Designing a minibinder against a putative lysozyme

The starting design is a helical minibinder of 82 residues, modelled against a largely helical face of its target, a putative lysozyme. All structures and binding effects described here are computed, and none has been measured.

Target sequence: MSKYLISIEDSIKDILSTPIGSRVMLPQYGSRLFELIDRRVNDEFRADLSYFVIEAVQRWEKRVQIDEVKLISLRDHKLSFKILLTNGKEIGVEI

Starting design: GKEEREKRIEKAIEALRKRNPNVDEEKVRNLLNSLLESKEAYYKGKYVLKLLALGIEVRSLLNVLGISSKELVRFMKEAREQ

In silico complex, binder last:
């Protein structure tokens, strides 16, 4: 990993794992994914997962866009999903 | 035109089939047609969210609608945060 430029993968993981409001100096930074932890997994959940990921990445990581978001699991307060990026990379994310 | 629209819809379904072969393609086709016929951001957003829940690729939606990612987010925001 280059210390001089955060990788796209590390940037996305940081964005998605940061609750909006948790950074004192930049409270808009992050994602709404933590709103999903207490919810039932249904079609609305899957839609909101995609929406929250696309919204956060579109706002904070300009080098790529999201092609697909796929839920893997929500178990024991851990939300696991995969993201396909426009650069061809697939990223596994857990929060 | 209708022919160009149909081609975009079929490409989106083909991409979906490759990654999600068990999806109800007729349901997806009906939702894509409803999306294209809707005129208000609120209803566009509702159809987009349903399609995403079924596993359609974001790129496919952008291509079908001819819009940017920013506009797609705006539609979804209108539907969810009414």
């Amino acid at each position: 990993m280059s210390k001089y430029l955060i990788s796209i993968e590390d940037s996305i993981k940081d964005i998605l794992s940061t609750p909006i409001g948790s950074r004192v100096m930049l409270p808009q930074y992050g994602s709404r994914l933590f709103e999903l932890i207490d919810r039932r997994v249904n079609d609305e959940f899957r839609a909101d997962l995609s929406y929250f990921v696309i919204e956060a990445v579109q706002r904070w990581e300009k080098r790529v866009q999201i092609d697909e978001v796929k839920l893997i699991s929500l178990r024991d307060h851990k939300l696991s999903f995969k993201i396909l990026l426009t650069n061809g990379k697939e990223i596994g994310v857990e929060i | 035109g209708k022919e160009e629209r149909e081609k975009r819809i079929e490409k989106a379904i083909e991409a979906l089939r490759k990654r999600n072969p068990n999806v109800d393609e007729e349901k997806v086709r009906n939702l894509l047609n409803s999306l294209l016929e809707s005129k208000e951001a609120y209803y566009k957003g509702k159809y987009v969210l349903k399609l995403l829940a079924l596993g359609i690729e974001v790129r496919s939606l952008l291509n079908v609608l001819g819009i940017s990612s920013k506009e797609l987010v705006r539609f979804m925001k209108e539907a969810r945060e009414q």

The binder's third and fifth helices lie against the target helix bearing Ala47, Ser50, Tyr51 and Ile54. Its fourth helix meets a neighbouring strand, where binder Val58 forms a backbone hydrogen bond with target Asp67. Each variant is made from, and compared with, the current lead, initially the starting design.

1. Q: What does tyrosine do in place of Arg59, in the binder's fourth helix? A: The variant is far less likely to bind, by the model. Arginine rests against target Asp67 and forms a salt bridge with it, whereas the tyrosine variant cannot be placed reliably. Losing that charge pairing is a plausible cause.

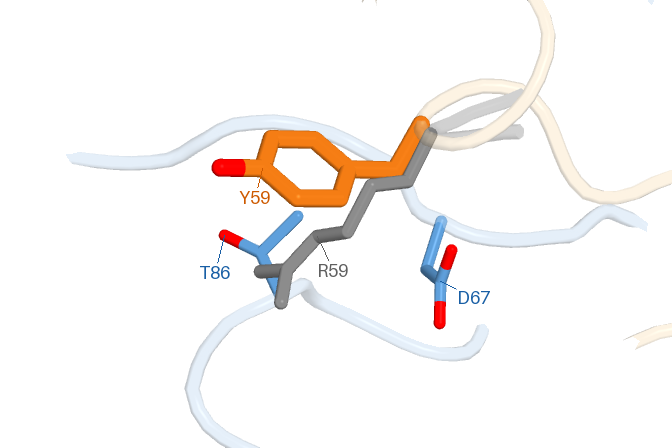
Tyrosine in place of Arg59 near target Asp67 and Thr86, with the old side chain gray, the new one orange and target residues blue. The close-ups each come from a single predicted structure, whose polar contacts are dashed; the description keeps to bonds found in a majority of the models.

2. Q: How does phenylalanine fare in place of Leu49, in the binder's third helix? A: The predicted effect is neutral, so leucine stays. The ring keeps leucine's contact with target Ala47 and also reaches Tyr51. Elsewhere, binder Ser69 gains a hydrogen bond to target Gln65, while binder Glu81 loses its own to Tyr51. A larger hydrophobic side chain seems tolerated without net benefit.

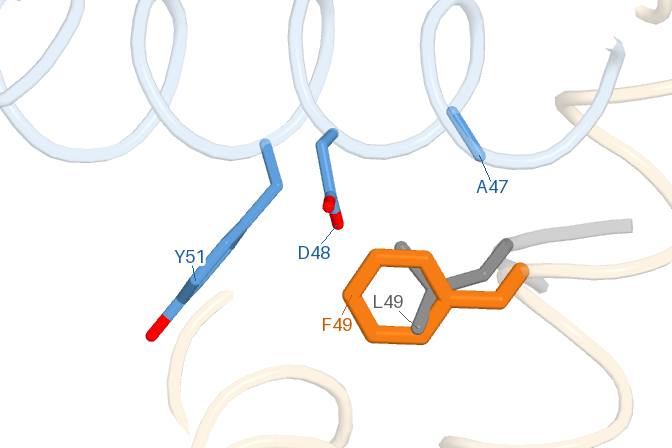
Phenylalanine in place of Leu49, beside target Ala47, Asp48 and Tyr51.

3. Q: What about threonine in place of the same Leu49? A: This is a much poorer predicted binder. Threonine still meets target Ala47, but binder Leu52 leaves target Ser50, and binder Glu81 loses its links to target Arg32 and Tyr51. A shorter, more polar residue that suits helices less may unsettle the wider interface.

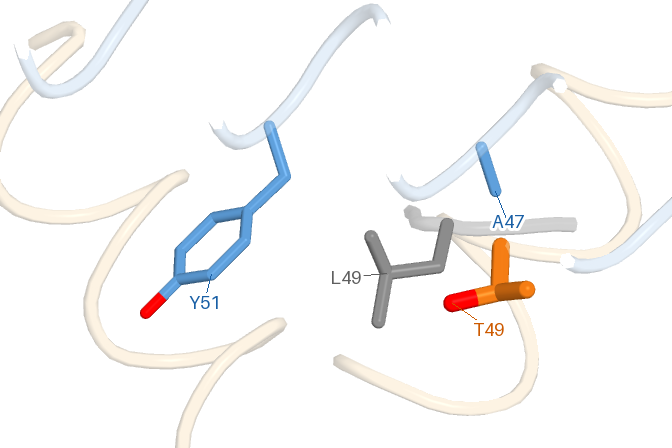
Threonine in place of Leu49, beside target Ala47 and Tyr51.

4. Q: What follows from tryptophan in place of Arg19, in the binder's first helix? A: Predicted binding is essentially unchanged, and the substitution is not kept. Arginine's salt bridges to target Glu68 and Glu90 give way to packing against target Lys70. Either those bridges contribute little or the new packing compensates.

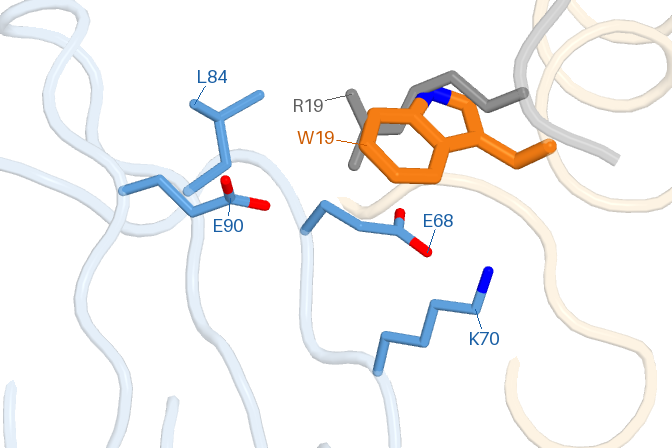
Tryptophan in place of Arg19, with target Glu68, Lys70, Leu84 and Glu90.

5. Q: How does lysine do in place of Val73, in the binder's fifth helix? A: The predicted effect is strongly negative. Valine nestles against target Ile54 and Glu55, while lysine leaves no dependable bound arrangement. Although it might pair with Glu55, a long charged chain probably fits badly where a compact hydrophobic one sits.

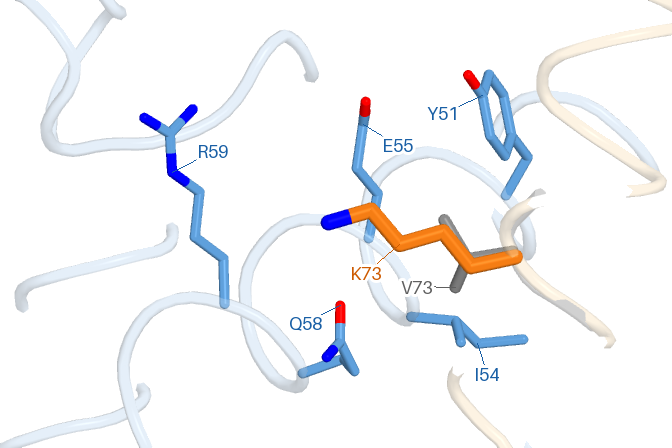
Lysine in place of Val73, overlaid on the earlier design's pose, near target Ile54, Glu55 and Gln58.

6. Q: What happens with valine in place of Met76, also in the binder's fifth helix? A: The variant is about as likely to bind, by the model, and methionine is retained. Methionine touches target Tyr51 and Ile54, but the shorter valine reaches only Tyr51. Binder Arg80 gains a salt bridge to target Glu44, which may offset the lost packing.

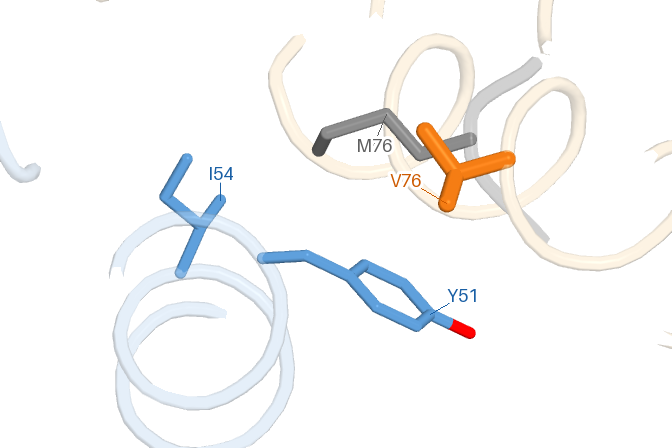
Valine in place of Met76, beside target Tyr51 and Ile54.

7. Q: What is the effect of tyrosine in place of binder Leu49? A: It gives a poorer predicted binder. Tyrosine keeps the contact with target Ala47 and adds a hydrogen bond to Asp48, yet binder Glu81 loses its bonds to target Arg32 and Tyr51. Since phenylalanine is tolerated, the hydroxyl is the likely liability, perhaps costing more to shield from water than its hydrogen bond repays.

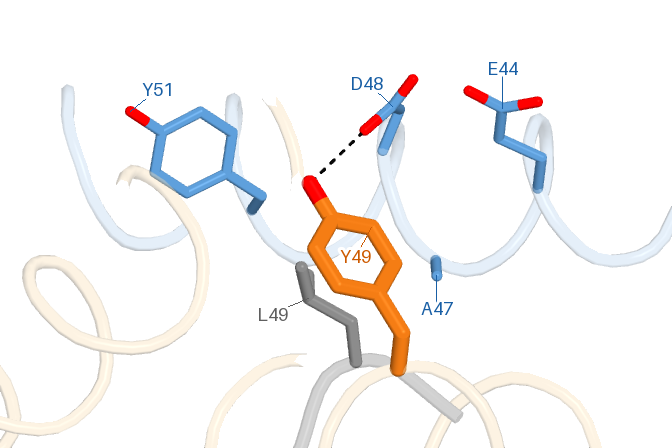
Tyrosine in place of Leu49, with target Glu44, Ala47, Asp48 and Tyr51.

8. Q: And tyrosine in place of Leu52, a turn along the binder's third helix? A: By the model, binding becomes far less likely. Leucine lies against target Ser50, and with tyrosine no convincing complex emerges. The rigid ring may be too large for the space between the helices.

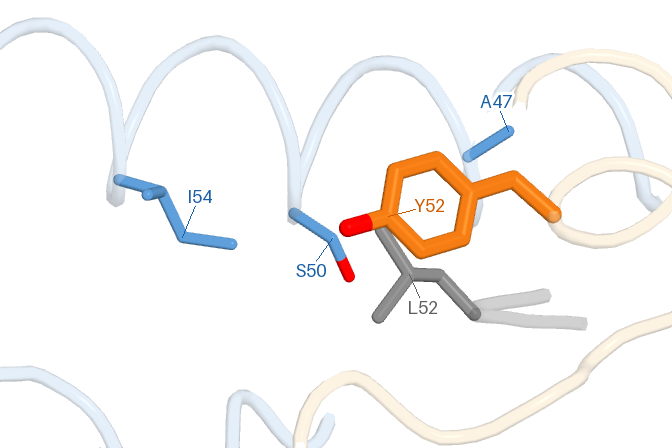
Tyrosine in place of Leu52, near target Ala47, Ser50 and Ile54.

9. Q: How does leucine fare in place of Lys77, in the binder's fifth helix? A: It makes a far poorer predicted binder. Lysine lies along target Tyr51, whereas the leucine variant's position on the target is uncertain. Hydrophobicity alone appears insufficient, and lysine's reach or its charge near target Glu55 may matter.

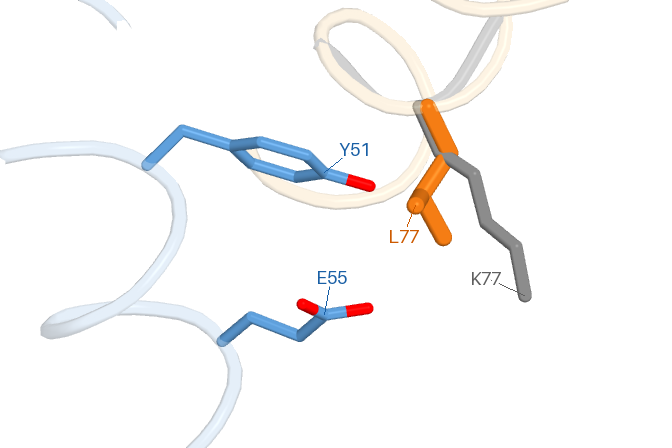
Leucine in place of Lys77, overlaid on the earlier design's pose, with target Tyr51 and Glu55.

10. Q: What does histidine do in place of Ala53, in the binder's third helix? A: The predicted effect is large and negative. Alanine sits against target Asp43 and Ala47, and with histidine the model finds no trustworthy placement. The helices probably approach too closely here to admit a ring.

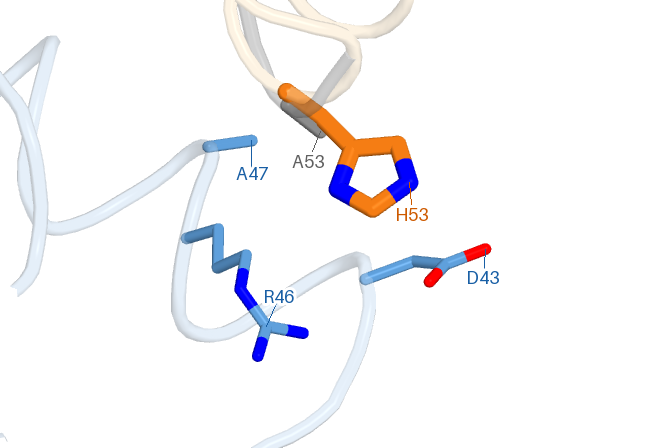
Histidine in place of Ala53, facing target Asp43, Arg46 and Ala47.

11. Q: What comes of lysine in place of Glu57, in the loop before the binder's fourth helix? A: The variant is far more likely to bind, by the model, and becomes the current lead. Glutamate holds a negative charge close to target Glu68, whereas lysine rests against target Asp67. Binder Arg59 also gains a backbone hydrogen bond to Asp67 and contact with target Thr86, while binder Val73 trades target Ile54 for Gln58. The likely explanation is that a positive charge suits this acidic strand, which repels glutamate.

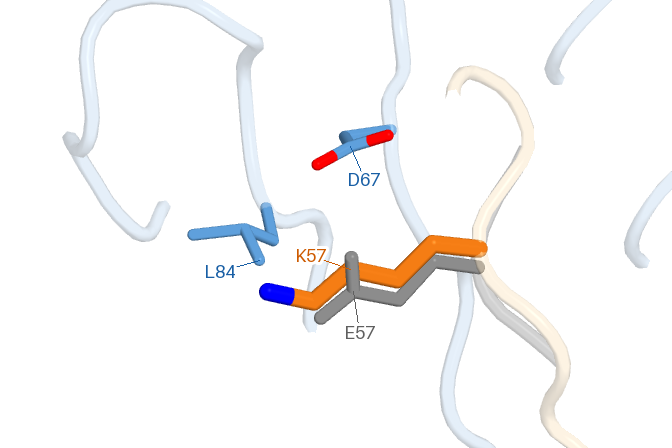
Lysine in place of Glu57, with target Asp67 and Leu84.

12. Q: With Lys57 carried forward, what does phenylalanine do in place of Leu72, in the binder's fifth helix? A: The predicted effect is negative. Neither residue makes lasting contact with the target, so the contacts do not explain this result.

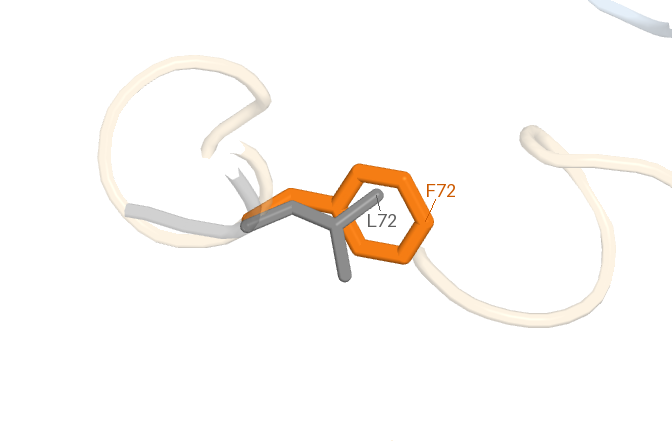
Phenylalanine in place of Leu72, with no target residue near enough to draw.

13. Q: How does glycine do in place of binder Leu49? A: The result is a much poorer predicted binder. In the current lead, leucine presses against target Ala47 and Tyr51. Glycine only grazes Ala47, and binder Ala53 loses its contact with that residue. Together with the threonine result, this suggests that the position needs hydrophobic bulk.

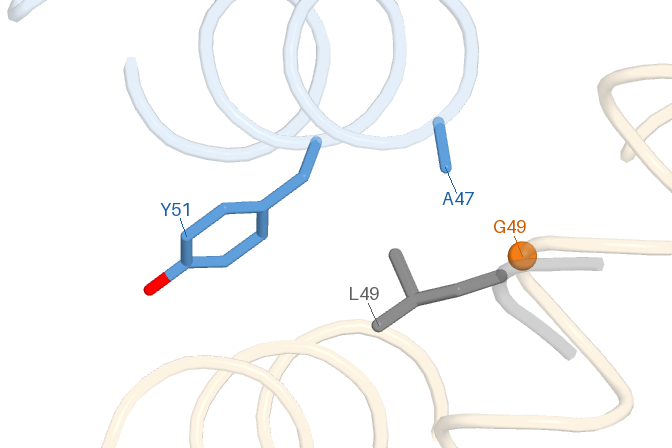
Glycine in place of Leu49, beside target Ala47 and Tyr51.

14. Q: What happens with lysine in place of binder Ala53? A: The variant is much less likely to bind, by the model. Alanine here fits against target Asp43, Arg46 and Ala47, while the lysine variant has no well-defined docking. As with histidine, crowding probably dominates, outweighing any attraction to Asp43.

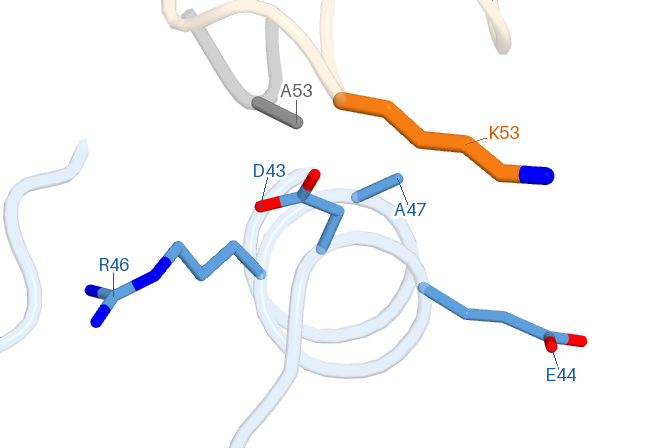
Lysine in place of Ala53, facing target Asp43, Glu44, Arg46 and Ala47.

15. Q: What about alanine in place of binder Val73? A: The predicted effect is strongly negative. Valine contacts target Glu55 and Gln58, whereas alanine merely brushes Tyr51 and Gln58. Farther away, binder Lys57 leaves target Asp67, and binder Arg59 loses its recently gained contacts. Valine's bulk may help seat the whole binder.

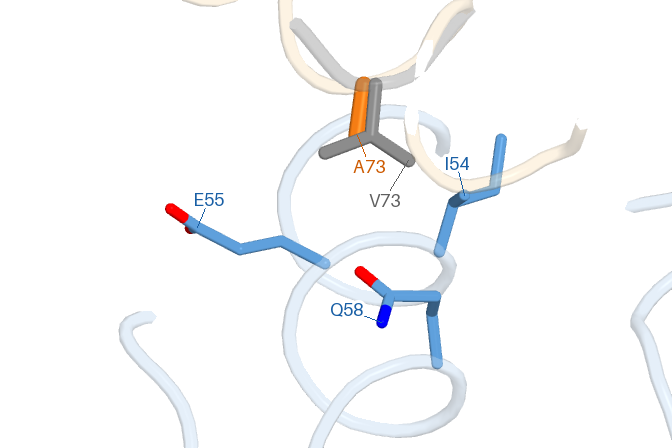
Alanine in place of Val73, near target Ile54, Glu55 and Gln58.

16. Q: How does glycine fare in place of binder Ala53? A: It gives a better predicted binder, which becomes the current lead. Glycine only skims target Asp43, Arg46 and Ala47, where alanine presses against them. Binder Lys57 shifts from target Asp67 to Glu68, and binder Lys70 meets target Gln58. Binder Arg59 leaves target Thr86 and pairs backbone to backbone with Asp67. Removing the methyl group may let the binder settle more comfortably, consistent with the histidine and lysine results.

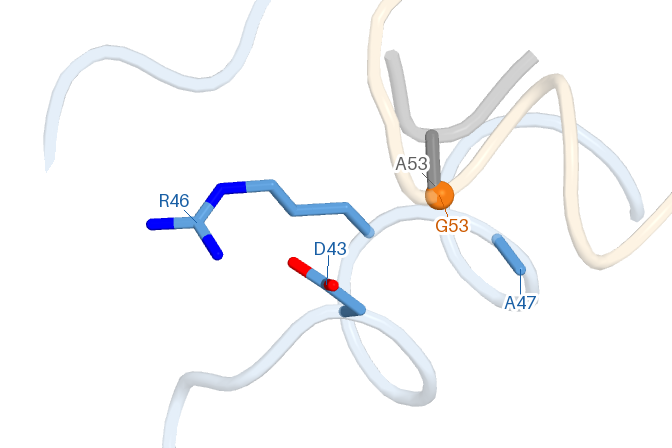
Glycine in place of Ala53, facing target Asp43, Arg46 and Ala47.

The best design overall carries lysine in place of Glu57 and glycine in place of Ala53. It is a far better predicted binder than the start, and its interface is modelled with confidence.

Final design: GKEEREKRIEKAIEALRKRNPNVDEEKVRNLLNSLLESKEAYYKGKYVLKLLGLGIKVRSLLNVLGISSKELVRFMKEAREQ

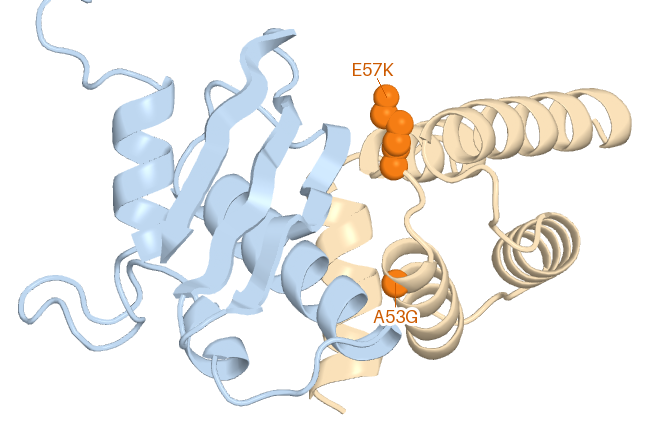
The final complex, with the target pale blue, the binder pale orange and the substituted positions 53 and 57 as orange spheres.

Along the target's acidic strand at Asp67 and Glu68, the predictions favor positive charge, supplied by binder Lys57 and Arg59, with Val58 and Arg59 making backbone hydrogen bonds. Against the target helix, they favor glycine at binder position 53, leucine or phenylalanine at 49, leucine at 52, compact hydrophobic valine at 73, and lysine at 77, beside target Tyr51 and Glu55. Binder positions 19 and 76 each tolerate the one alternative tried.

The predictions argue against negative charge at binder position 57, bulk at 53, small or hydroxyl-bearing residues at 49, and alanine or lysine at 73. They also disfavor the aromatic replacements tried at 52 and 72 and the uncharged ones tried at 59 and 77. Matching local charge and available space appears to matter more here than adding contacts.